The target was a rhodanese-related sulfurtransferase from Lishizhenia.

Target sequence: MGLLQKLFGPKTDFQALKDKGAILLDVRNPGEVKSAGIKAAINIPLQNLSSKEITKLKSKNKPVVCVCASGVRSNMAKSKLKAAGIDAYNGGAWSRMKPYFG

Starting nanobody, numbered sequentially along the chain: EVQLVESGGGLVQAGGSLRLSCAASGSIADSLQMRWYRQAPGKQRELVASITSSGITNYVDSVKGRFTISRDNAENTLYLQMNSLKPEDTAVYYCWDFDLVDSDGDYWGQGTQVTVSS

Predicted complex (target, then binder):
Amino acid sequence: MGLLQKLFGPKTDFQALKDKGAILLDVRNPGEVKSAGIKAAINIPLQNLSSKEITKLKSKNKPVVCVCASGVRSNMAKSKLKAAGIDAYNGGAWSRMKPYFG
Amino acid sequence: EVQLVESGGGLVQAGGSLRLSCAASGSIADSLQMRWYRQAPGKQRELVASITSSGITNYVDSVKGRFTISRDNAENTLYLQMNSLKPEDTAVYYCWDFDLVDSDGDYWGQGTQVTVSS
């Protein structure tokens, strides 16, 4: 995280995104979120992240931070949202967002 | 200030039905997600069901097939239809709305008590 991140680009400032009113999107399945998660996150499993759901997210005009268990599904979610014109970010594992989103 | 008020709880025999309501003081039409939680005595509050603005529903396994979450945007009301009630469903039930809960995130109404007798 440290050296490679410093060499290859700026770090995402998740506190700044939270301060701008970013929506936290958890794309894990409900069973995963039931046992552990962030209450303030919206849970839409990646397979259910349809164009209809994306249109509703876009209408809020806010950044979206995507999370999941490890960062793989949330990177896919971020890509789908960015393709639709949403200011989207990969937050990685959901637990990493607890300091910012609670 | 927006408020959520739960109602419709009561005492019911096992196998019975109840319909819970959650009235919002503001519009829920653009709410991204609403949820029902419950808290049994001595237990932590747990998710029961959720519904997105486009109508995608999710349920915990213990209520799947018995409970139905729905919303009426014209009446600004969230519902939980509870069928085939069991004693383990006894709890105080709380509603939650992503867009109407303040930034502190821990605001809960008084809830509505559901008691299922054996």
């Amino acid at each position: 995280m440290g050296l490679l991140q410093k060499l290859f680009g700026p770090k995402t400032d998740f506190q700044a995104l939270k301060d701008k009113g970013a929506i936290l999107l958890d794309v894990r399945n409900p069973g995963e979120v039931k046992s552990a998660g962030i209450k303030a996150a919206i849970n839409i499993p990646l397979q259910n992240l349809s164009s209809k759901e994306i249109t509703k997210l876009k209408s809020k005009n806010k950044p979206v931070v995507c999370v999941c268990a490890s960062g793989v599904r949330s990177n896919m979610a971020k890509s789908k949202l960015k393709a639709a014109g949403i200011d989207a970010y990969n937050g990685g594992a959901w637990s990493r967002m607890k300091p910012y989103f609670g | 200030e927006v408020q959520l008020v739960e109602s419709g709880g009561g005492l019911v025999q096992a196998g019975g039905s109840l319909r819970l309501s959650c009235a919002a003081s503001g519009s829920i039409a653009d709410s991204l997600q609403m949820r029902w939680y419950r808290q049994a005595p001595g237990k932590q509050r747990e998710l029961v069901a959720s519904i997105t603005s486009s109508g995608i529903t999710n349920y915990v396994d213990s209520v799947k097939g018995r409970f139905t979450i729905s919303r009426d945007n014209a009446e600004n009301t969230l519902y939980l239809q509870m069928n085939s009630l069991k004693p383990e469903d006894t709890a105080v039930y709380y509603c939650w709305d992503f867009d109407l809960v303040d930034s502190d995130g821990d605001y809960w109404g008084q809830g509505t008590q559901v008691t299922v007798s054996s």

All structures and effects on binding described here came from computational prediction, with nothing measured at the bench.

## Trial 1: Q33L

Consider Q33L in CDR1, which sharply worsened predicted binding. The glutamine had rested against target I42 and hydrogen-bonded to the backbone of N43. With leucine, the model could not place the binder reliably. Leucine has no polar tip, so losing that hydrogen bond was a likely cause.

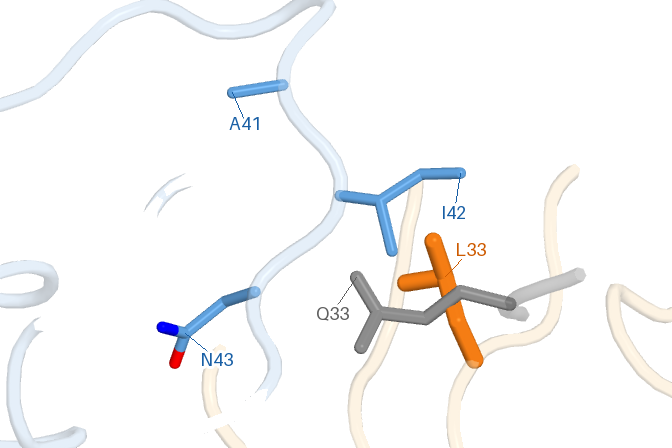
Q33L beside target A41, I42 and N43, with the old side chain gray, the new one orange and target residues blue. Throughout, dashed lines are the polar contacts of just the one model drawn; the text follows the consensus of the predictions, so the two can differ.

## Trial 2: S54Y

Swapping in S54Y in CDR2 left predicted binding about level with the working design, still the starting nanobody. Serine had touched target K52 and hydrogen-bonded to E53. Tyrosine lost that bond but lay against K52, E53 and K56, perhaps an even trade. It was not kept.

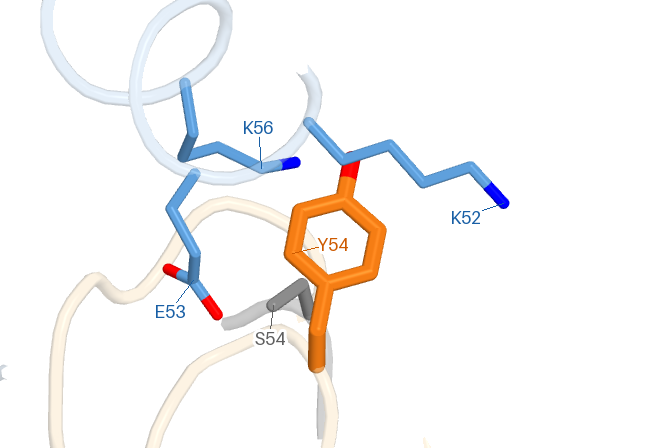
S54Y with target K52, E53 and K56.

## Trial 3: Q33E, I56N, F98W

With Q33E, I56N and F98W in place, modelled binding was about the same, and none was retained. Glutamate preserved the glutamine's contacts with target I42 and the N43 backbone. In CDR2, asparagine only grazed target N48 and E53, where isoleucine had sat snugly. In CDR3, tryptophan kept the phenylalanine's contacts with target I23 and I42, and hydrogen-bonded to the backbone of A40 instead of leaning on it. Gains and losses may have cancelled.

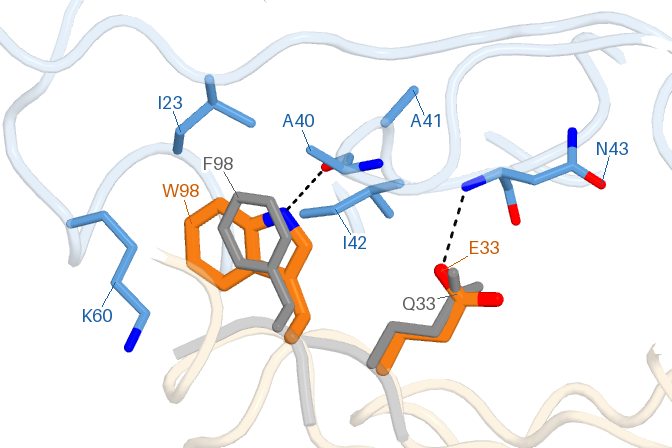
F98W and Q33E near target I23, A40, I42 and N43.

## Trial 4: W96Q, D99W, D106Q

Think of W96Q, D99W and D106Q, all in CDR3, as a major downgrade to predicted binding. W96 had lain against target K39, while D106 and D99 had formed salt bridges with target K39 and K60, respectively. The variant had no dependable docked position. Removing an aromatic ring and two negative charges beside these lysines may have been too much, though no swap could be blamed individually.

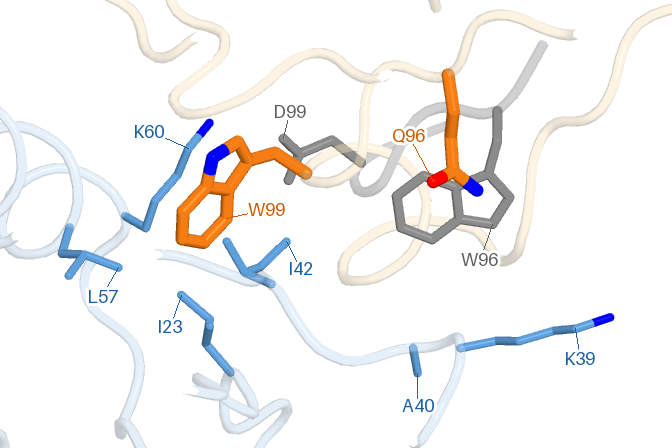
D99W and W96Q near target I23, K39, I42 and K60.

## Trial 5: R35Y, S54D, F98S

For the variant carrying R35Y, S54D and F98S, the computed interaction suffered badly, and its placement became uncertain. In CDR1, R35 had hydrogen-bonded to the target backbone at K39 and A41. S54 had bonded to target E53, which an aspartate might repel. F98 had covered target I23, A40 and I42, a nonpolar patch too broad for serine. Any of these could have contributed.

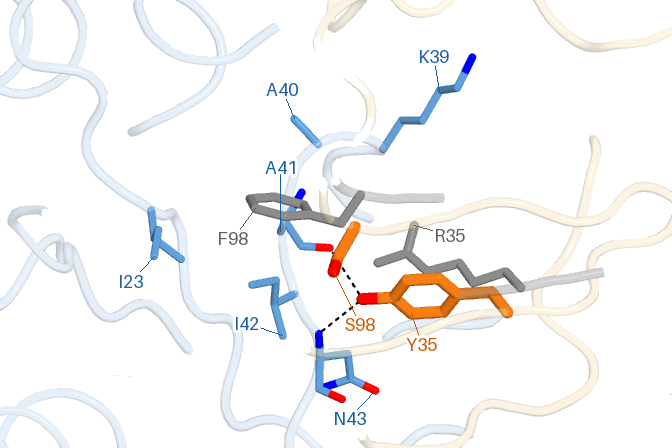
R35Y and F98S near target I23, K39, A41 and I42.

## Trial 6: L32Q

L32Q in CDR1 seemed to hurt predicted binding severely. Leucine had nestled among target I42, K56 and K60, and with glutamine no credible complex emerged. Lysines have greasy stems beneath their charged tips, so this spot probably suited a hydrocarbon better than a polar amide.

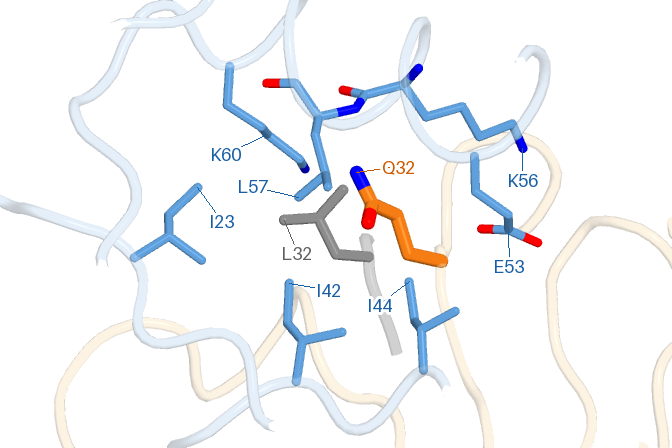
L32Q among target I23, I42, K56, L57 and K60.

## Trial 7: L32Y

Next came L32Y, which also greatly worsened modelled binding and left the docking unresolved. Tyrosine offered plenty of nonpolar surface to target I42, K56 and K60, but it is longer and flatter than leucine and ends in a hydroxyl. Shape may therefore have mattered alongside polarity.

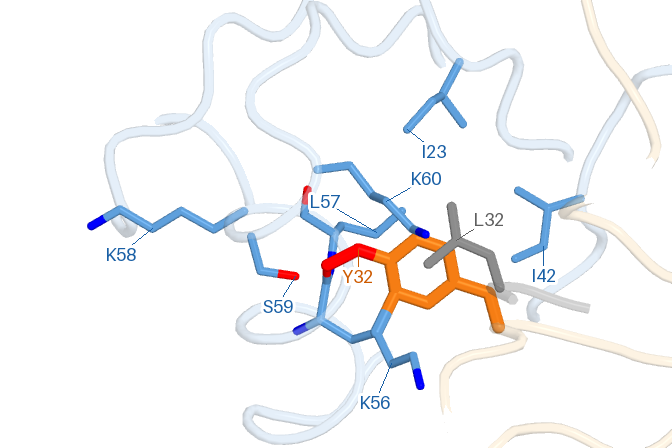
L32Y among target I23, I42, K56, L57 and K60.

## Trial 8: S53W

Swap in S53W in CDR2, and the binder ended up predicted to bind much like the working design. Serine had touched target K56, and tryptophan reached K52 as well. There was evidently room for a large ring, but the extra contact brought no clear benefit, so serine stayed.

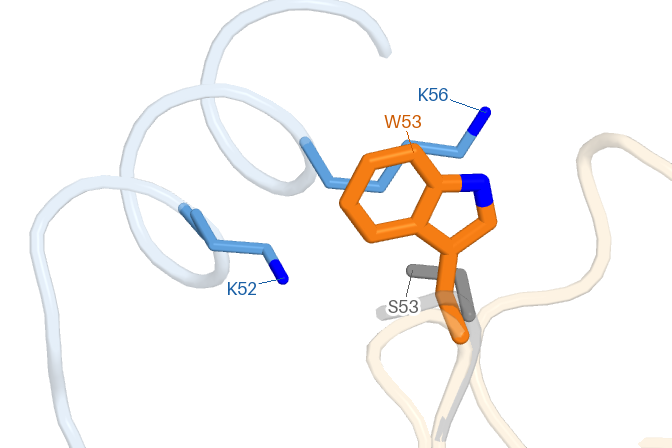
S53W with target K52 and K56.

## Trial 9: Q33K

With Q33K in place, predicted binding was far weaker, and the model settled on no trustworthy arrangement. Glutamine and glutamate had both touched target I42 and bonded to the N43 backbone. Each can accept a hydrogen bond through a side-chain oxygen, which lysine and leucine lack, suggesting that this position needed an acceptor.

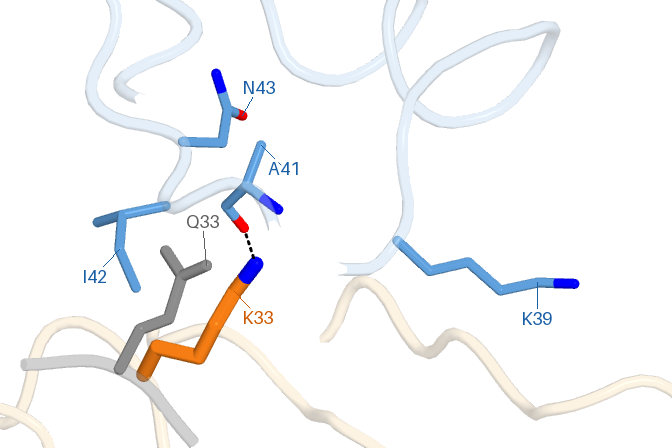
Q33K near target K39, A41, I42 and N43.

## Trial 10: D106Y

D106Y counted as an upgrade to predicted binding and became the working design. The aspartate's salt bridge with target K39 gave way to a ring lying against K39 and A40. Elsewhere, binder L100 gained contact with target I23 and K60, while binder S53 left target K56 and the bridge from binder D99 to K60 disappeared. CDR3 seemed to have resettled, with nonpolar contact more than repaying the lost charge pairs.

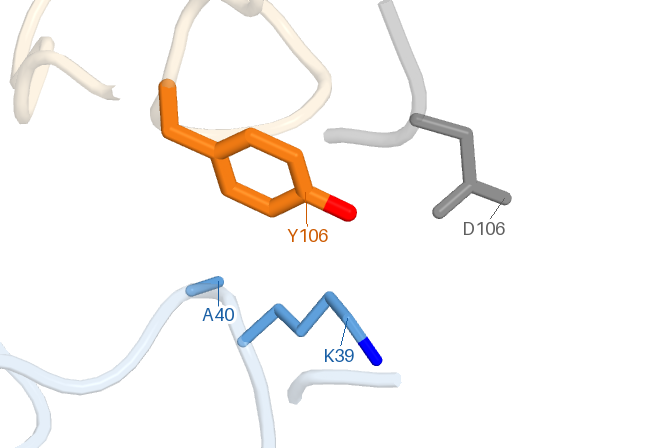
D106Y with target K39 and A40, the old binder overlaid on the new pose.

## Trial 11: N58Y, F98Y, S103P

When N58Y, F98Y and S103P were added, the modelled interaction benefited, and all three entered the working design. In CDR2, Y58 kept the asparagine's contact with target P30 but lost its contact with P45 and its hydrogen bond to N48. Y98 touched target I42, as phenylalanine had. In CDR3, P103 made a backbone hydrogen bond to target K18, which serine had only brushed.

Binder L32 also reached target L57 and binder S53 regained target K56, while framework E46 lost target K34. The credit could not be assigned to one swap.

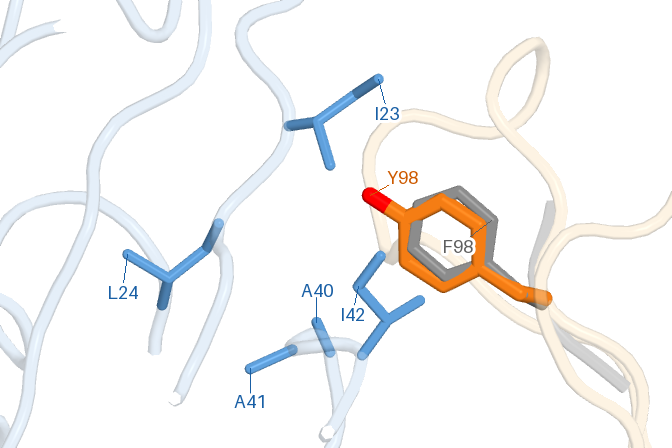
F98Y near target I23, L24, A40, A41 and I42.

## Trial 12: L32F

L32F appeared to do heavy damage to predicted binding. Leucine was by then enclosed by target I23, I42, K56, L57 and K60, and the phenylalanine variant could not be docked with any certainty. Since phenylalanine is thoroughly nonpolar, the likelier problem was fitting a rigid ring into that pocket.

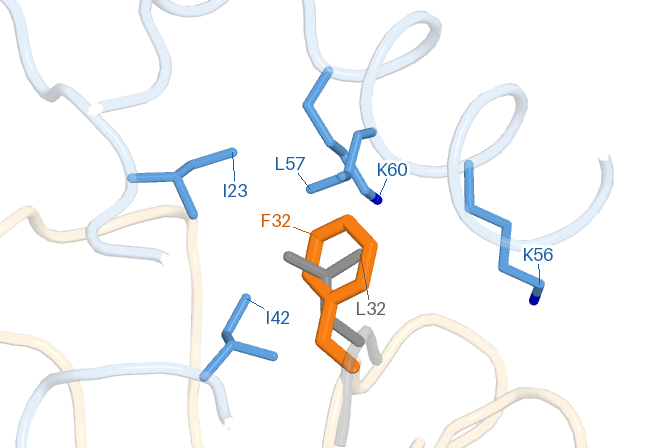
L32F among target I23, I42, K56, L57 and K60.

## Trial 13: T52L

Consider T52L in CDR2, which left computed binding essentially unchanged and was not adopted. Threonine's hydrogen bond to target E53 was replaced by leucine's contact with I44 and E53, and binder S54 picked up a backbone hydrogen bond to E53. The new contacts apparently just covered the loss.

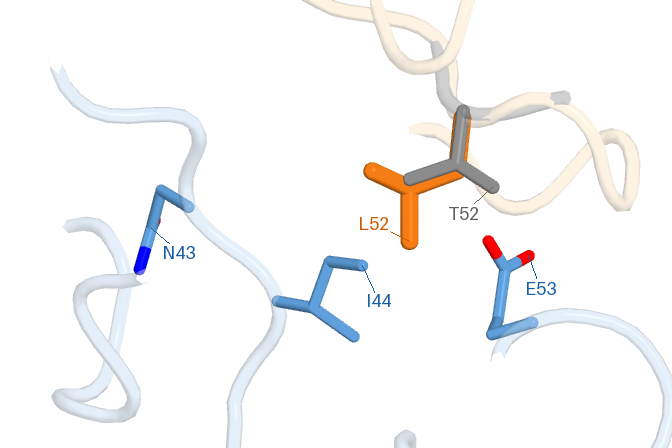
T52L with target N43, I44 and E53.

## Trial 14: L100P

Swapping in L100P in CDR3 gave a much stronger predicted binder, which became the working design. Leucine had touched target I23 and K60, whereas proline touched only I23. However, binder Y98 gained a hydrogen bond to the target's L24 backbone and contact with A41. Proline restricts backbone motion, so it may have held the loop in a shape that seated Y98 better.

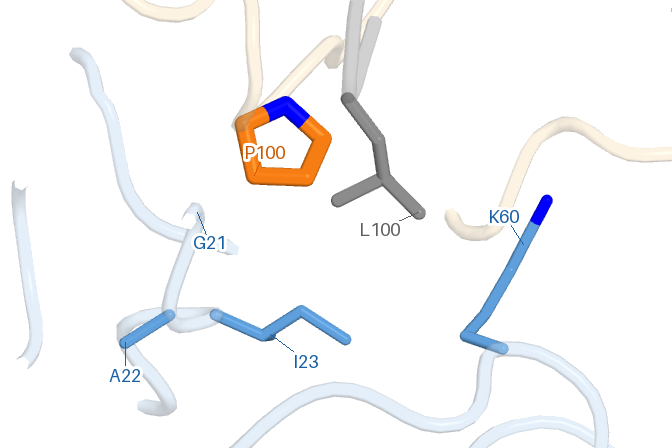
L100P near target G21, A22, I23 and K60.

## Trial 15: P100R

With P100R in place, modelled binding was far weaker than for the working design. Proline had sat against target I23, but arginine found no lasting partner. Binder Y98 lost its bond to the target's L24 backbone, and binder Q33 lost touch with target I42. A flexible, charged residue probably neither braced the loop nor suited I23.

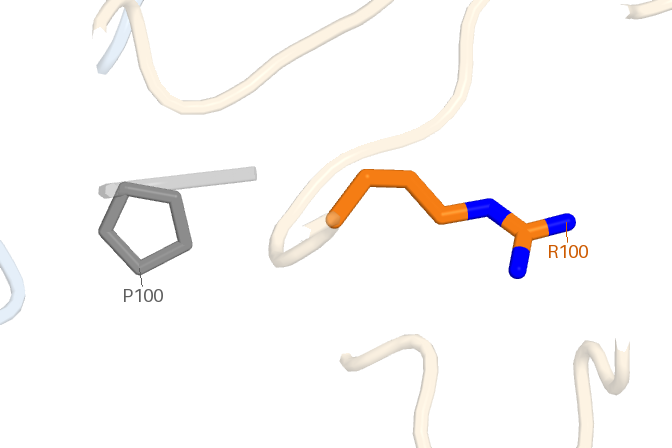
P100R, with the old binder overlaid on the new pose and no target residue close enough to draw.

## Trial 16: L32H, I56W, Y98F

Together, L32H, I56W and Y98F amounted to a steep downgrade in predicted binding. H32 retained target I23, I42 and K60 but lost K56 and L57. W56 kept target N48 and exchanged E53 for P45. F98 stayed against target A40, A41 and I42 but lost I23 and, lacking a hydroxyl, the L24 backbone bond.

Binder T52 gained target I44 and S54 gained a backbone bond to target K52, while binder V60 and P100 lost target K34 and I23, respectively. Earlier results made L32H a suspect, but its effect was not isolated.

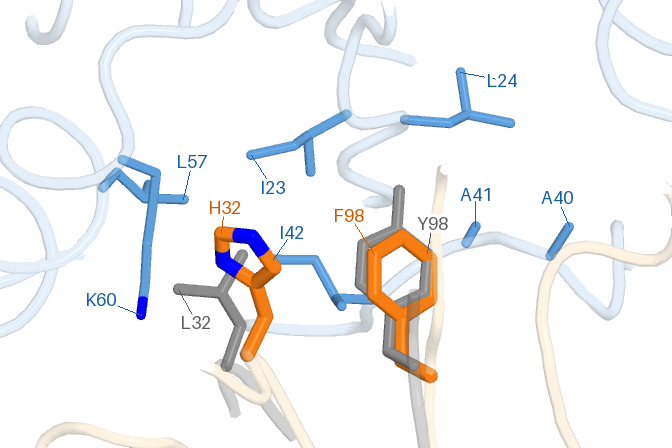
Y98F and L32H near target I23, L24, I42, L57 and K60.

## Trial 17: Y106H

In the Y106H variant, the predicted interaction suffered greatly. Tyrosine had lain firmly against target K39 and A40, and histidine hardly reached them. Its smaller, more polar ring presumably supplied neither tyrosine's broad surface nor the negative charge of the original aspartate.

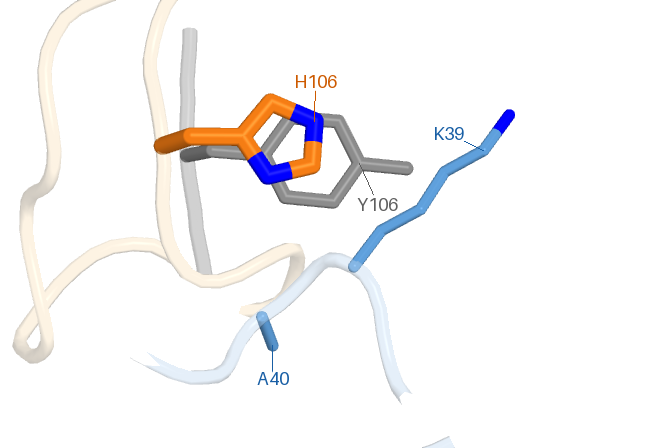
Y106H with target K39 and A40.

## Trial 18: L32F

L32F, now tried in the P100 background, again seemed to hurt predicted binding badly. Leucine's contacts with target I23, I42, K56, L57 and K60 gave way to an unreliable pose. The change in CDR3 had apparently made this pocket no more welcoming to a ring.

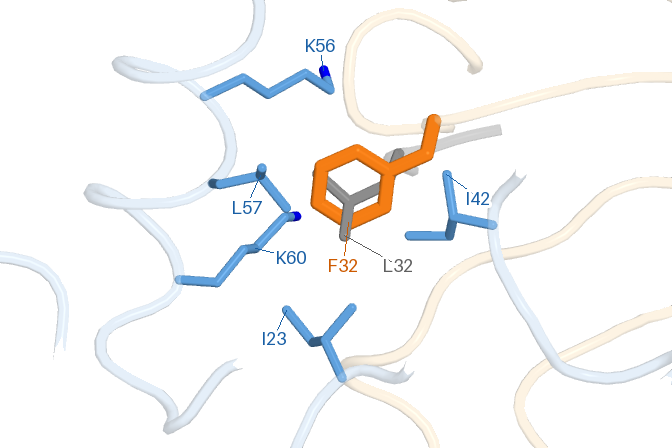
L32F surrounded by target I23, I42, K56, L57 and K60.

## What the predictions favored

The best design overall came from trial 14 and carried N58Y, F98Y, L100P, S103P and D106Y. It had a confidently modelled interface and was predicted to bind far better than the starting nanobody.

Final sequence: EVQLVESGGGLVQAGGSLRLSCAASGSIADSLQMRWYRQAPGKQRELVASITSSGITYYVDSVKGRFTISRDNAENTLYLQMNSLKPEDTAVYYCWDYDPVDPDGYYWGQGTQVTVSS

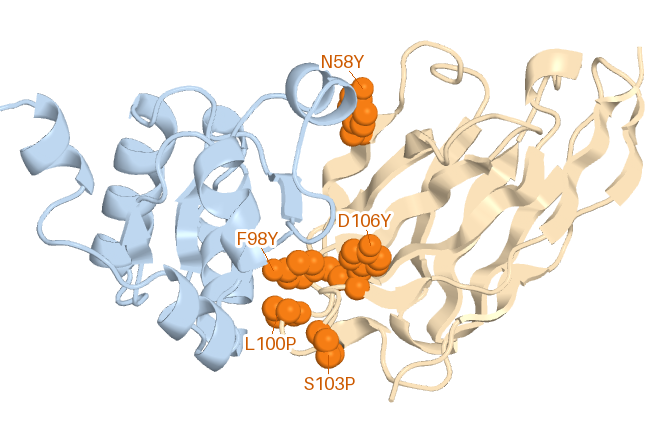
The final complex, with the target pale blue, the binder pale orange and side chains that differ from the start as orange spheres.

The predictions favored a close fit to the nonpolar surface around target I23 and I42, supported by hydrogen bonds to the target backbone. In CDR1, that meant leucine at 32 and a hydrogen-bond acceptor such as glutamine at 33, facing target N43. Binder R35 also bonded to the target's A41 backbone, though it was never changed alone.

In CDR3, they favored an aromatic residue at 98, with tyrosine able to reach the target's L24 backbone, proline at 100 beside target I23, and tyrosine at 106 against target K39 and A40. Y58 and P103 came along in a favorable combination, but their individual value remained unknown. CDR2 positions 52 to 54, near target K52, E53 and K56, accepted larger side chains without a clear gain.

The choices to avoid, by these predictions, were rings or polar side chains at binder position 32, leucine or lysine at 33, arginine at 100 and histidine at 106.